Scientist: The target is a bacterial HicB-like antitoxin domain-containing protein: MKKYAIVVERAERNYAAYVPDLPGCVATGVTVEETERHLREAIELHIEGMREDGLEVPDPSSIVDYLEIAGGLL

The starting antibody Fv is: VH: QVQLQESGPGLVKPSETLSLTCTVSGYPINSGFAWGWIRQPPGKGLEWIGSILGIDDTYYNPSLKTRVTISVDTSKNQFSLKLSSVTAADTAVYYCARNYLANKNGKLVISDAFVIWGQGTMVTVSS VL: QSALTQPPSASGSPGQSVTISCTGTSSDIGGYNYVSWYQQHPGKAPKLMIYEVSKRRSGVPDRFSGSKSGNTASLTVSGLQAEDEADYYCSSTDDSNNIVFGGGTKLTVL

Backbone model:
Amino acid sequence: MKKYAIVVERAERNYAAYVPDLPGCVATGVTVEETERHLREAIELHIEGMREDGLEVPDPSSIVDYLEIAGGLL
Amino acid sequence: QVQLQESGPGLVKPSETLSLTCTVSGYPINSGFAWGWIRQPPGKGLEWIGSILGIDDTYYNPSLKTRVTISVDTSKNQFSLKLSSVTAADTAVYYCARNYLANKNGKLVISDAFVIWGQGTMVTVSS
Amino acid sequence: QSALTQPPSASGSPGQSVTISCTGTSSDIGGYNYVSWYQQHPGKAPKLMIYEVSKRRSGVPDRFSGSKSGNTASLTVSGLQAEDEADYYCSSTDDSNNIVFGGGTKLTVL
């Protein structure tokens, strides 16, 4: 079981998400929870596609973190 | 198993538009891979024409960019090539292929690895 | 015009090793680890053998190997066999997100 970092972005009417270590693997949804469900399915399909094609699946290597920034710059 | 099959007319008149379709089976076309067109004139090397990610994110060879449109029809699981204003120089075998995205210094780029290819279709431009 | 330079031909006897070069620039081969090699038999579509400079696609014999140094990538085919007789193409991605191919090398097994 590998853990891939994901990023969920708010859009005007929905959410979009991507996987930094799987370029092109994306999903959308009307809520964060739905978007993550769709992204899980997209990840599984993407990995299956790479393996079926005989390619090495990239290992998870990204770390996503939060940095607190003083409010005067925002 | 993923399979790609080119279809379209084998003969196109000069100045007209070359139009080809690639039917993808065994994998949904809008699922995070790129889909490309490559051509090979008889007895010559390979030339990338362009690729598409999703339904509207296109990448074209600069030498062909003004004449090329690549599009996706998700309901038919197909992607298509249109090449306008053709001449005899456009005579070639045309391949469709699946390629991946890559990461270049934190920026997404299209990968040069085309893993699944169609069998190719010969298109001759002749009056 | 090809963006990547390959020798037009190469040859070797069965059991020998042959190396095919692919020379680009710092904007493609020299700048990134995205180099692929394709084998093409007459009348057939190209087959991806090597990607990301040195990774073999599953099912490709380990006698095929890839490497690079500076702006030049190399495909080495060891233990040559008759079925290795084919055209070989390299490819890369450049700074402008263009995919570029080499001009091809005809490998003859003597």
């Amino acid at each position: 079981m590998k853990k891939y970092a994901i990023v969920v972005e708010r859009a005007e009417r929905n959410y979009a998400a991507y996987v930094p270590d799987l370029p092109g693997c994306v999903a959308t949804g009307v809520t964060v929870e739905e978007t993550e469900r769709h992204l899980r399915e997209a990840i599984e399909l993407h990995i299956e596609g790479m393996r079926e094609d005989g390619l090495e699946v990239p290992d998870p290597s990204s770390i996503v973190d939060y940095l607190e920034i003083a409010g005067g710059l925002l | 198993q993923v399979q790609l099959q080119e279809s379209g007319p084998g003969l196109v008149k000069p100045s007209e538009t070359l139009s080809l379709t690639c039917t993808v089976s065994g994998y949904p076309i809008n699922s995070g891979f790129a889909w490309g067109w490559i051509r090979q004139p008889p007895g010559k090397g390979l030339e990338w024409i362009g690729s598409i990610l999703g339904i509207d994110d296109t990448y074209y060879n600069p030498s062909l960019k003004t004449r090329v449109t690549i599009s996706v029809d998700t309901s038919k699981n197909q992607f298509s090539l249109k090449l306008s204003s053709v001449t005899a120089a456009d005579t070639a075998v045309y391949y469709c292929a699946r390629n991946y995205l890559a990461n270049k210094n934190g920026k997404l780029v299209i990968s040069d690895a085309f893993v699944i290819w169609g069998q190719g279709t010969m298109v001759t431009v002749s009056s | 015009q090809s963006a990547l330079t390959q020798p037009p031909s190469a040859s070797g006897s069965p059991g020998q090793s042959v190396t095919i070069s692919c020379t680009g620039t710092s904007s493609d081969i020299g700048g990134y680890n995205y180099v692929s090699w394709y084998q093409q038999h007459p009348g057939k579509a190209p087959k991806l053998m090597i990607y990301e400079v040195s990774k073999r696609r599953s099912g490709v014999p380990d006698r095929f190997s890839g490497s690079k140094s500076g702006n030049t990538a190399s495909l080495t085919v060891s233990g040559l066999q008759a079925e290795d007789e084919a055209d070989y193409y390299c490819s890369s991605t450049d700074d402008s997100n263009n995919i570029v191919f080499g001009g091809g090398t005809k490998l003859t097994v003597l």

Colleague: All structures and binding outcomes here are computed predictions, not laboratory measurements.

Scientist: Numbering each chain sequentially, what does Y51L do in the light chain (LC) framework?

Colleague: It is predicted to impair binding. LC Tyr51 rests against target Leu55 and hydrogen-bonds to the backbone of target Glu56. The leucine variant has no reliable pose, but it lacks both ring and hydroxyl, so it probably cannot fill that double role.

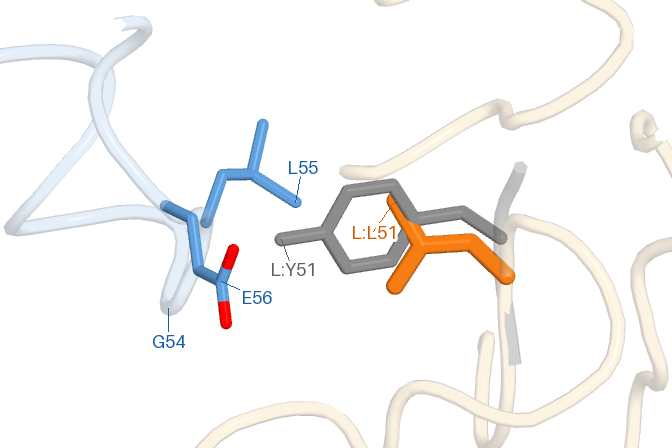
LC Y51L beside target Gly54, Leu55 and Glu56, with the old side chain gray, the new one orange and the target blue. Only one of the repeated predictions is pictured each time, with dashes for its possible hydrogen bonds; the discussion ignores those that don't recur across predictions.

Scientist: What about LC R57Y, in CDR-L2?

Colleague: Predicted affinity decreases. LC Arg57 hydrogen-bonds to the backbone of target Asp53 and lies against target Gly54. The variant's placement is uncertain, though a rigid tyrosine may struggle to reach a backbone oxygen as flexible arginine does.

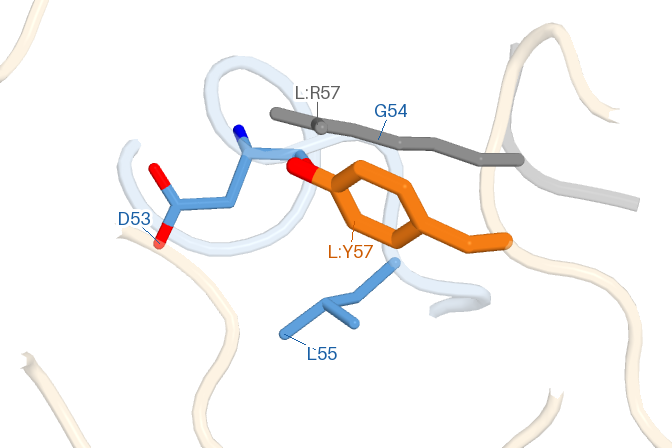
LC R57Y near target Asp53, Gly54 and Leu55.

Scientist: And Y100F, in CDR-H3 of the heavy chain (HC)?

Colleague: That is computed to be unfavorable. HC Tyr100 packs against target Leu55, and the variant cannot be placed with confidence. Only the hydroxyl is removed, which suggests it matters, although no hydrogen bond in the starting pose explains why.

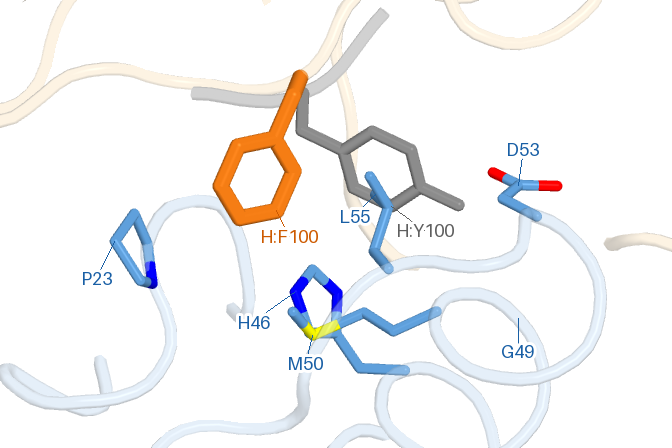
HC Y100F amid target Pro23, His46, Met50, Asp53 and Leu55.

Scientist: How does HC Y100L compare with the running best?

Colleague: It too is predicted to impair binding, without a dependable pose. Leucine and phenylalanine could both offer target Leu55 a nonpolar surface, so hydrophobicity alone seems insufficient here.

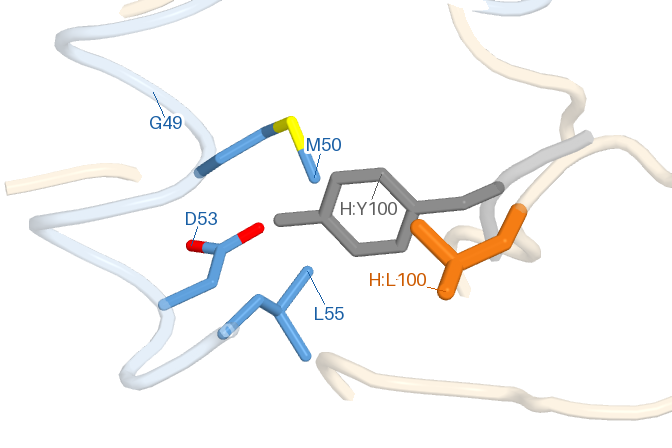
HC Y100L near target Gly49, Met50, Asp53 and Leu55.

Scientist: Further along that loop, what happens with HC N103I?

Colleague: Predicted affinity falls. HC Asn103 only grazes target Pro23, and the isoleucine variant's pose is unresolved. So faint a contact doesn't explain the loss.

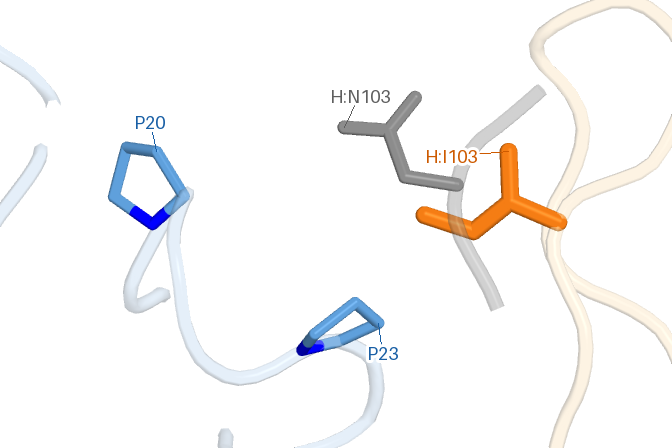
HC N103I near target Pro20 and Pro23.

Scientist: What comes of HC V115T, also in CDR-H3?

Colleague: It is predicted to improve binding, and becomes the running best. HC Val115 packs against target Asp53 and Leu55. Threonine keeps both contacts and adds a hydrogen bond to Asp53. It has nearly valine's shape, with a hydroxyl replacing one methyl, which plausibly suits a spot between a carboxylate and a nonpolar side chain.

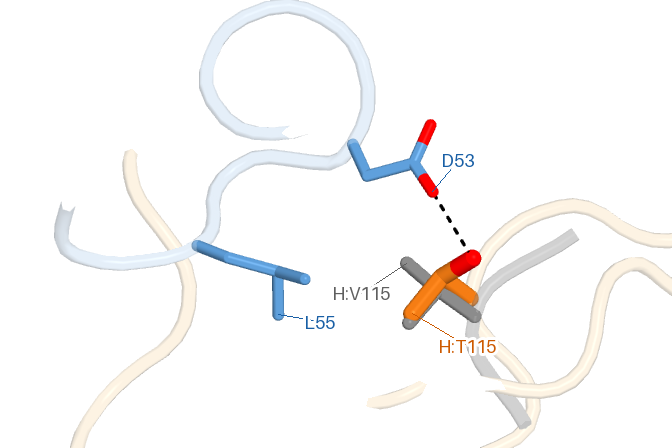
HC V115T beside target Asp53 and Leu55.

Scientist: With HC Thr115 carried forward, what does HC R98L do?

Colleague: Predicted affinity decreases sharply. HC Arg98, at the base of CDR-H3, forms a salt bridge with target Asp53. The variant has no trustworthy pose, but uncharged leucine cannot make that bridge, which likely accounts for the drop.

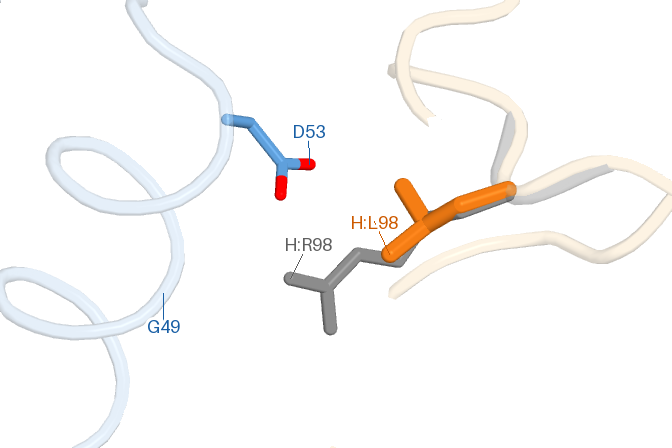
HC R98L laid onto the earlier design's pose, near target Gly49 and Asp53.

Scientist: And HC F33G, in CDR-H1?

Colleague: The mutation is computed to be strongly unfavorable. HC Phe33 covers His46, Gly49 and Met50 on the target helix, where the glycine leaves room for a ring to lie close. The variant's pose is unclear, but removing the side chain presumably leaves a gap and may loosen the loop.

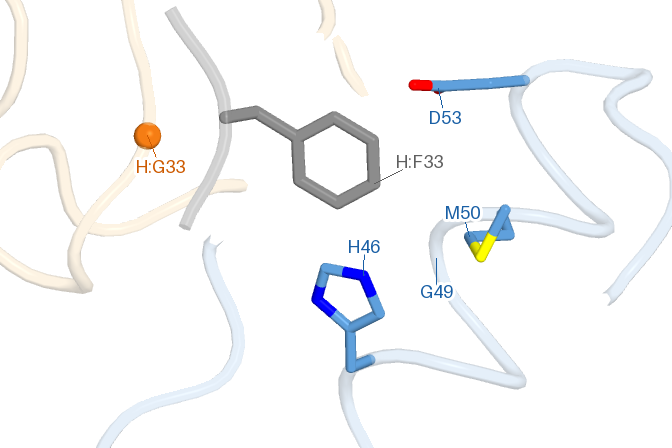
HC F33G facing target His46, Gly49, Met50 and Asp53.

Scientist: Back in the light chain, how does Y51M fare?

Colleague: It is predicted to impair binding severely, and no reliable pose emerges. Like leucine, methionine cannot reproduce tyrosine's hydrogen bond to the target Glu56 backbone or its flat face against target Leu55. Either or both could matter.

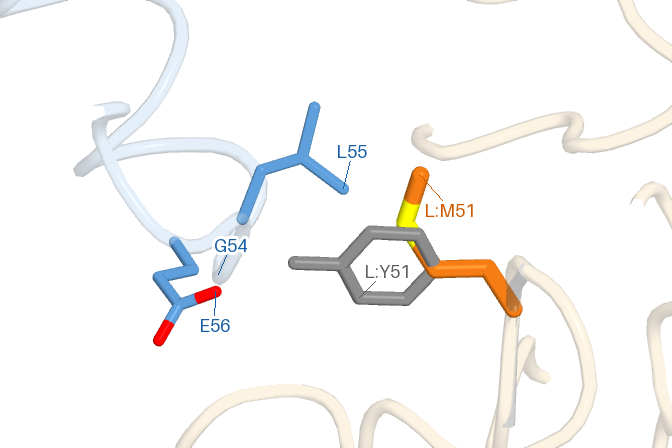
LC Y51M laid onto the earlier design's pose, by target Gly54, Leu55 and Glu56.

Scientist: What does the round with HC T115S show?

Colleague: Predicted affinity is essentially unchanged, so threonine stays. Serine keeps the hydrogen bond and packing with target Asp53 but loses target Leu55. Meanwhile, HC Tyr100 gains packing and a hydrogen bond with target His46, which HC Phe33 stops packing against. Those shifts may offset each other, but the hydroxyl shared by serine and threonine looks like the useful feature.

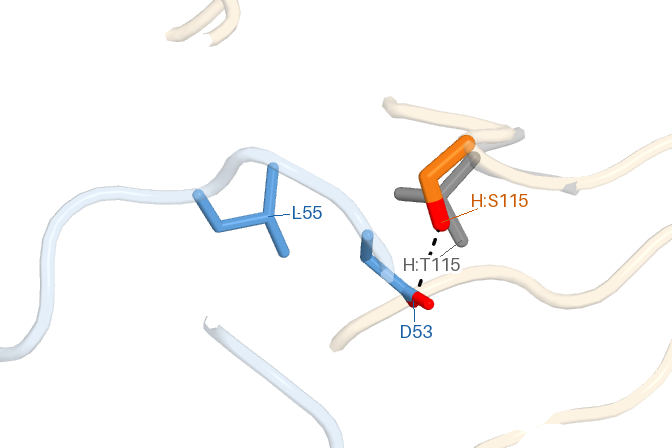
HC T115S beside target Asp53 and Leu55.

Scientist: What is the result for HC G32Y, in CDR-H1?

Colleague: It is computed to be unfavorable. HC Gly32 only brushes target Pro23, Gly24 and His46, whereas tyrosine packs against target Gly24 and Val26. The added contact doesn't explain the decline; perhaps the loop needs glycine's small size or backbone freedom.

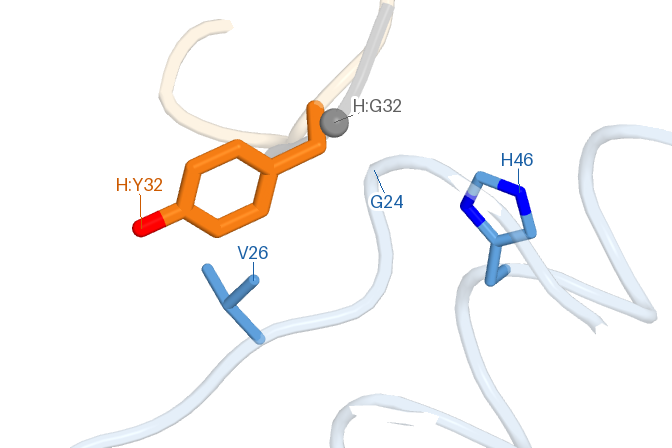
HC G32Y near target Gly24, Val26 and His46.

Scientist: And HC L101K, in CDR-H3?

Colleague: Predicted affinity goes down. HC Leu101 lightly touches target Pro23 and Gly24, while lysine hydrogen-bonds to the Pro23 backbone and to target His46. Those bonds may not repay the cost of stripping water from a charged group and fixing a flexible side chain in place.

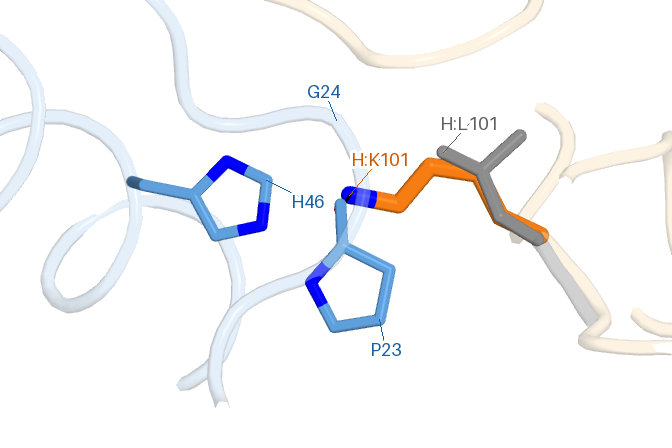
HC L101K near target Pro23, Gly24 and His46.

Scientist: What happens with HC G32H?

Colleague: This mutation is predicted to impair binding. Histidine packs against target Cys25, Ala42, Leu45 and His46, and hydrogen-bonds to His46. HC Arg98 also gains a hydrogen bond to the target Gly49 backbone. However, HC Phe33 loses its packing on His46, and HC Val2 loses its packing and backbone hydrogen bond with target Glu52. As with tyrosine, a ring may be more than this position comfortably holds.

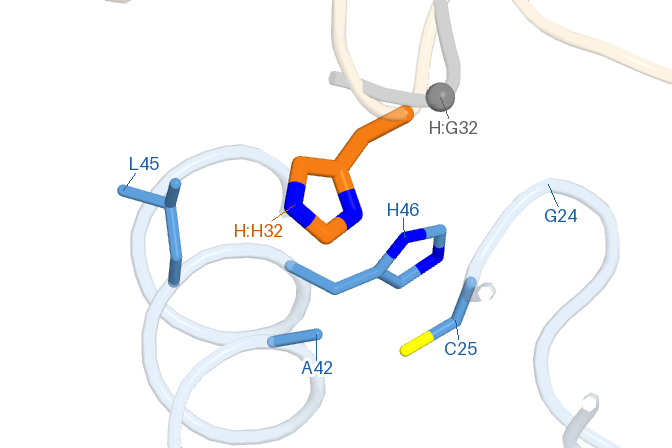
HC G32H among target Gly24, Cys25, Ala42, Leu45 and His46.

Scientist: How about HC R98T?

Colleague: There is a large decrease in predicted affinity, with the pose left uncertain. Threonine is polar but short and neutral, so it cannot replace the salt bridge to target Asp53. Together with leucine, this points to arginine's charge and reach as important.

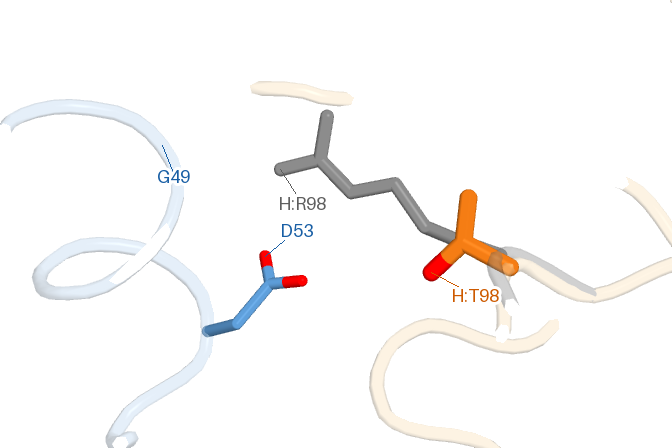
HC R98T laid onto the earlier design's pose, near target Gly49 and Asp53.

Scientist: What does HC K104E, in CDR-H3, do?

Colleague: Predicted affinity increases, making this the running best. Neither lysine nor glutamate makes a steady target contact. Elsewhere, HC Arg98 gains a hydrogen bond to the target Gly49 backbone, while HC Tyr100 loses packing with target Met50 and HC Leu108 with target Pro23. The charge reversal may shift the loop, but the contacts don't establish a cause.

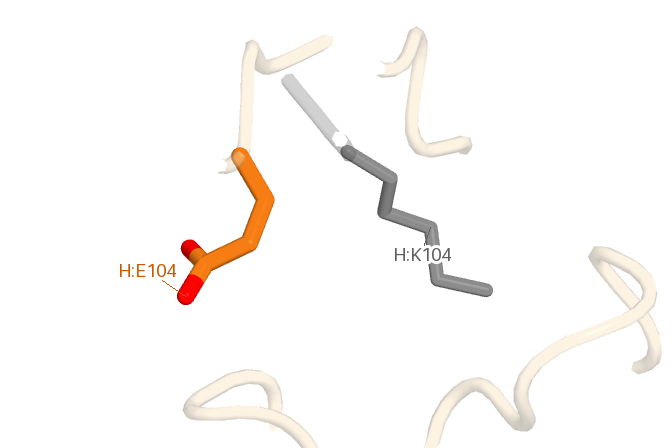
HC K104E, with the old binder laid onto the new pose and no target residue close enough to draw.

Scientist: With HC Thr115 and Glu104 both in place, what does HC G32Y do?

Colleague: It is again computed to be unfavorable. Glycine skims target Pro23, Gly24, Cys25 and His46. Tyrosine now packs against target Cys25, Ala42, Leu45 and His46, while HC Phe33 loses its His46 contact. The ring settles differently this time, yet the result again suggests that this position prefers to stay small.

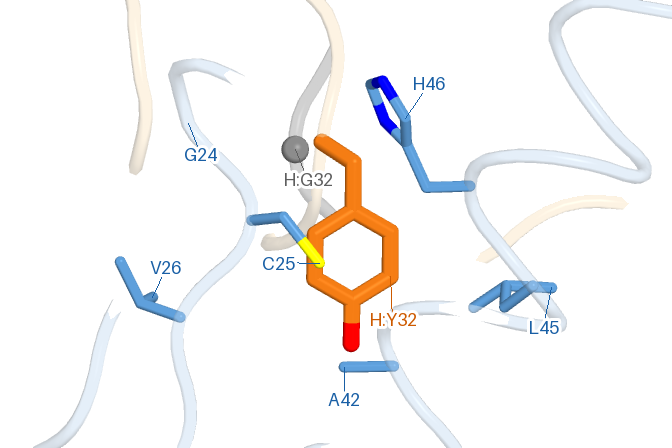
HC G32Y among target Cys25, Ala42, Leu45 and His46.

Scientist: Which design is best overall?

Colleague: The one with HC V115T+K104E. It is predicted to bind far better than the start, with moderate confidence in the modelled interface. Its sequence is: VH: QVQLQESGPGLVKPSETLSLTCTVSGYPINSGFAWGWIRQPPGKGLEWIGSILGIDDTYYNPSLKTRVTISVDTSKNQFSLKLSSVTAADTAVYYCARNYLANENGKLVISDAFTIWGQGTMVTVSS VL: QSALTQPPSASGSPGQSVTISCTGTSSDIGGYNYVSWYQQHPGKAPKLMIYEVSKRRSGVPDRFSGSKSGNTASLTVSGLQAEDEADYYCSSTDDSNNIVFGGGTKLTVL

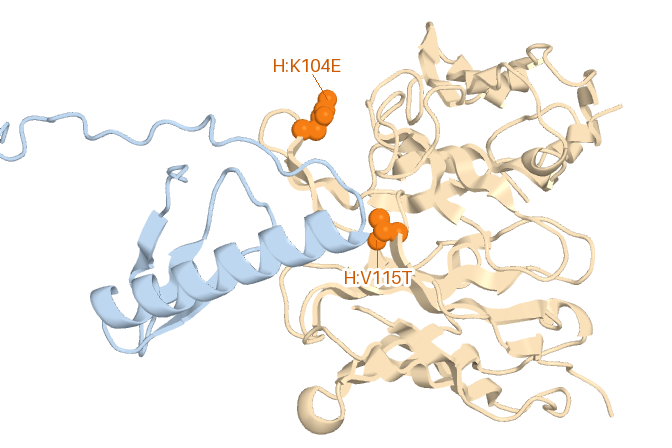
The final complex, with the target pale blue, the binder pale orange and the side chains of HC V115T+K104E as orange spheres.

Scientist: So what does this target want from a binder?

Colleague: The predictions favor surrounding target Asp53 with polar partners: arginine at HC 98 for the salt bridge, a small hydroxyl-bearing side chain at HC 115, and arginine at LC 57 for its backbone. They favor phenylalanine at HC 33 against the target helix, and tyrosines at HC 100 and LC 51 around target Leu55, the latter also bonding to the target Glu56 backbone. HC Tyr27 on the helix and the salt bridge from LC Lys55 to target Glu56 also appear in the final model, though neither is tested.

Away from direct contact, glutamate is preferred over lysine at HC 104. The predictions argue against nonpolar substitutes for the tyrosines at HC 100 and LC 51, rings at HC 32, lysine at HC 101 and isoleucine at HC 103. Extra contacts alone do not ensure better predicted binding.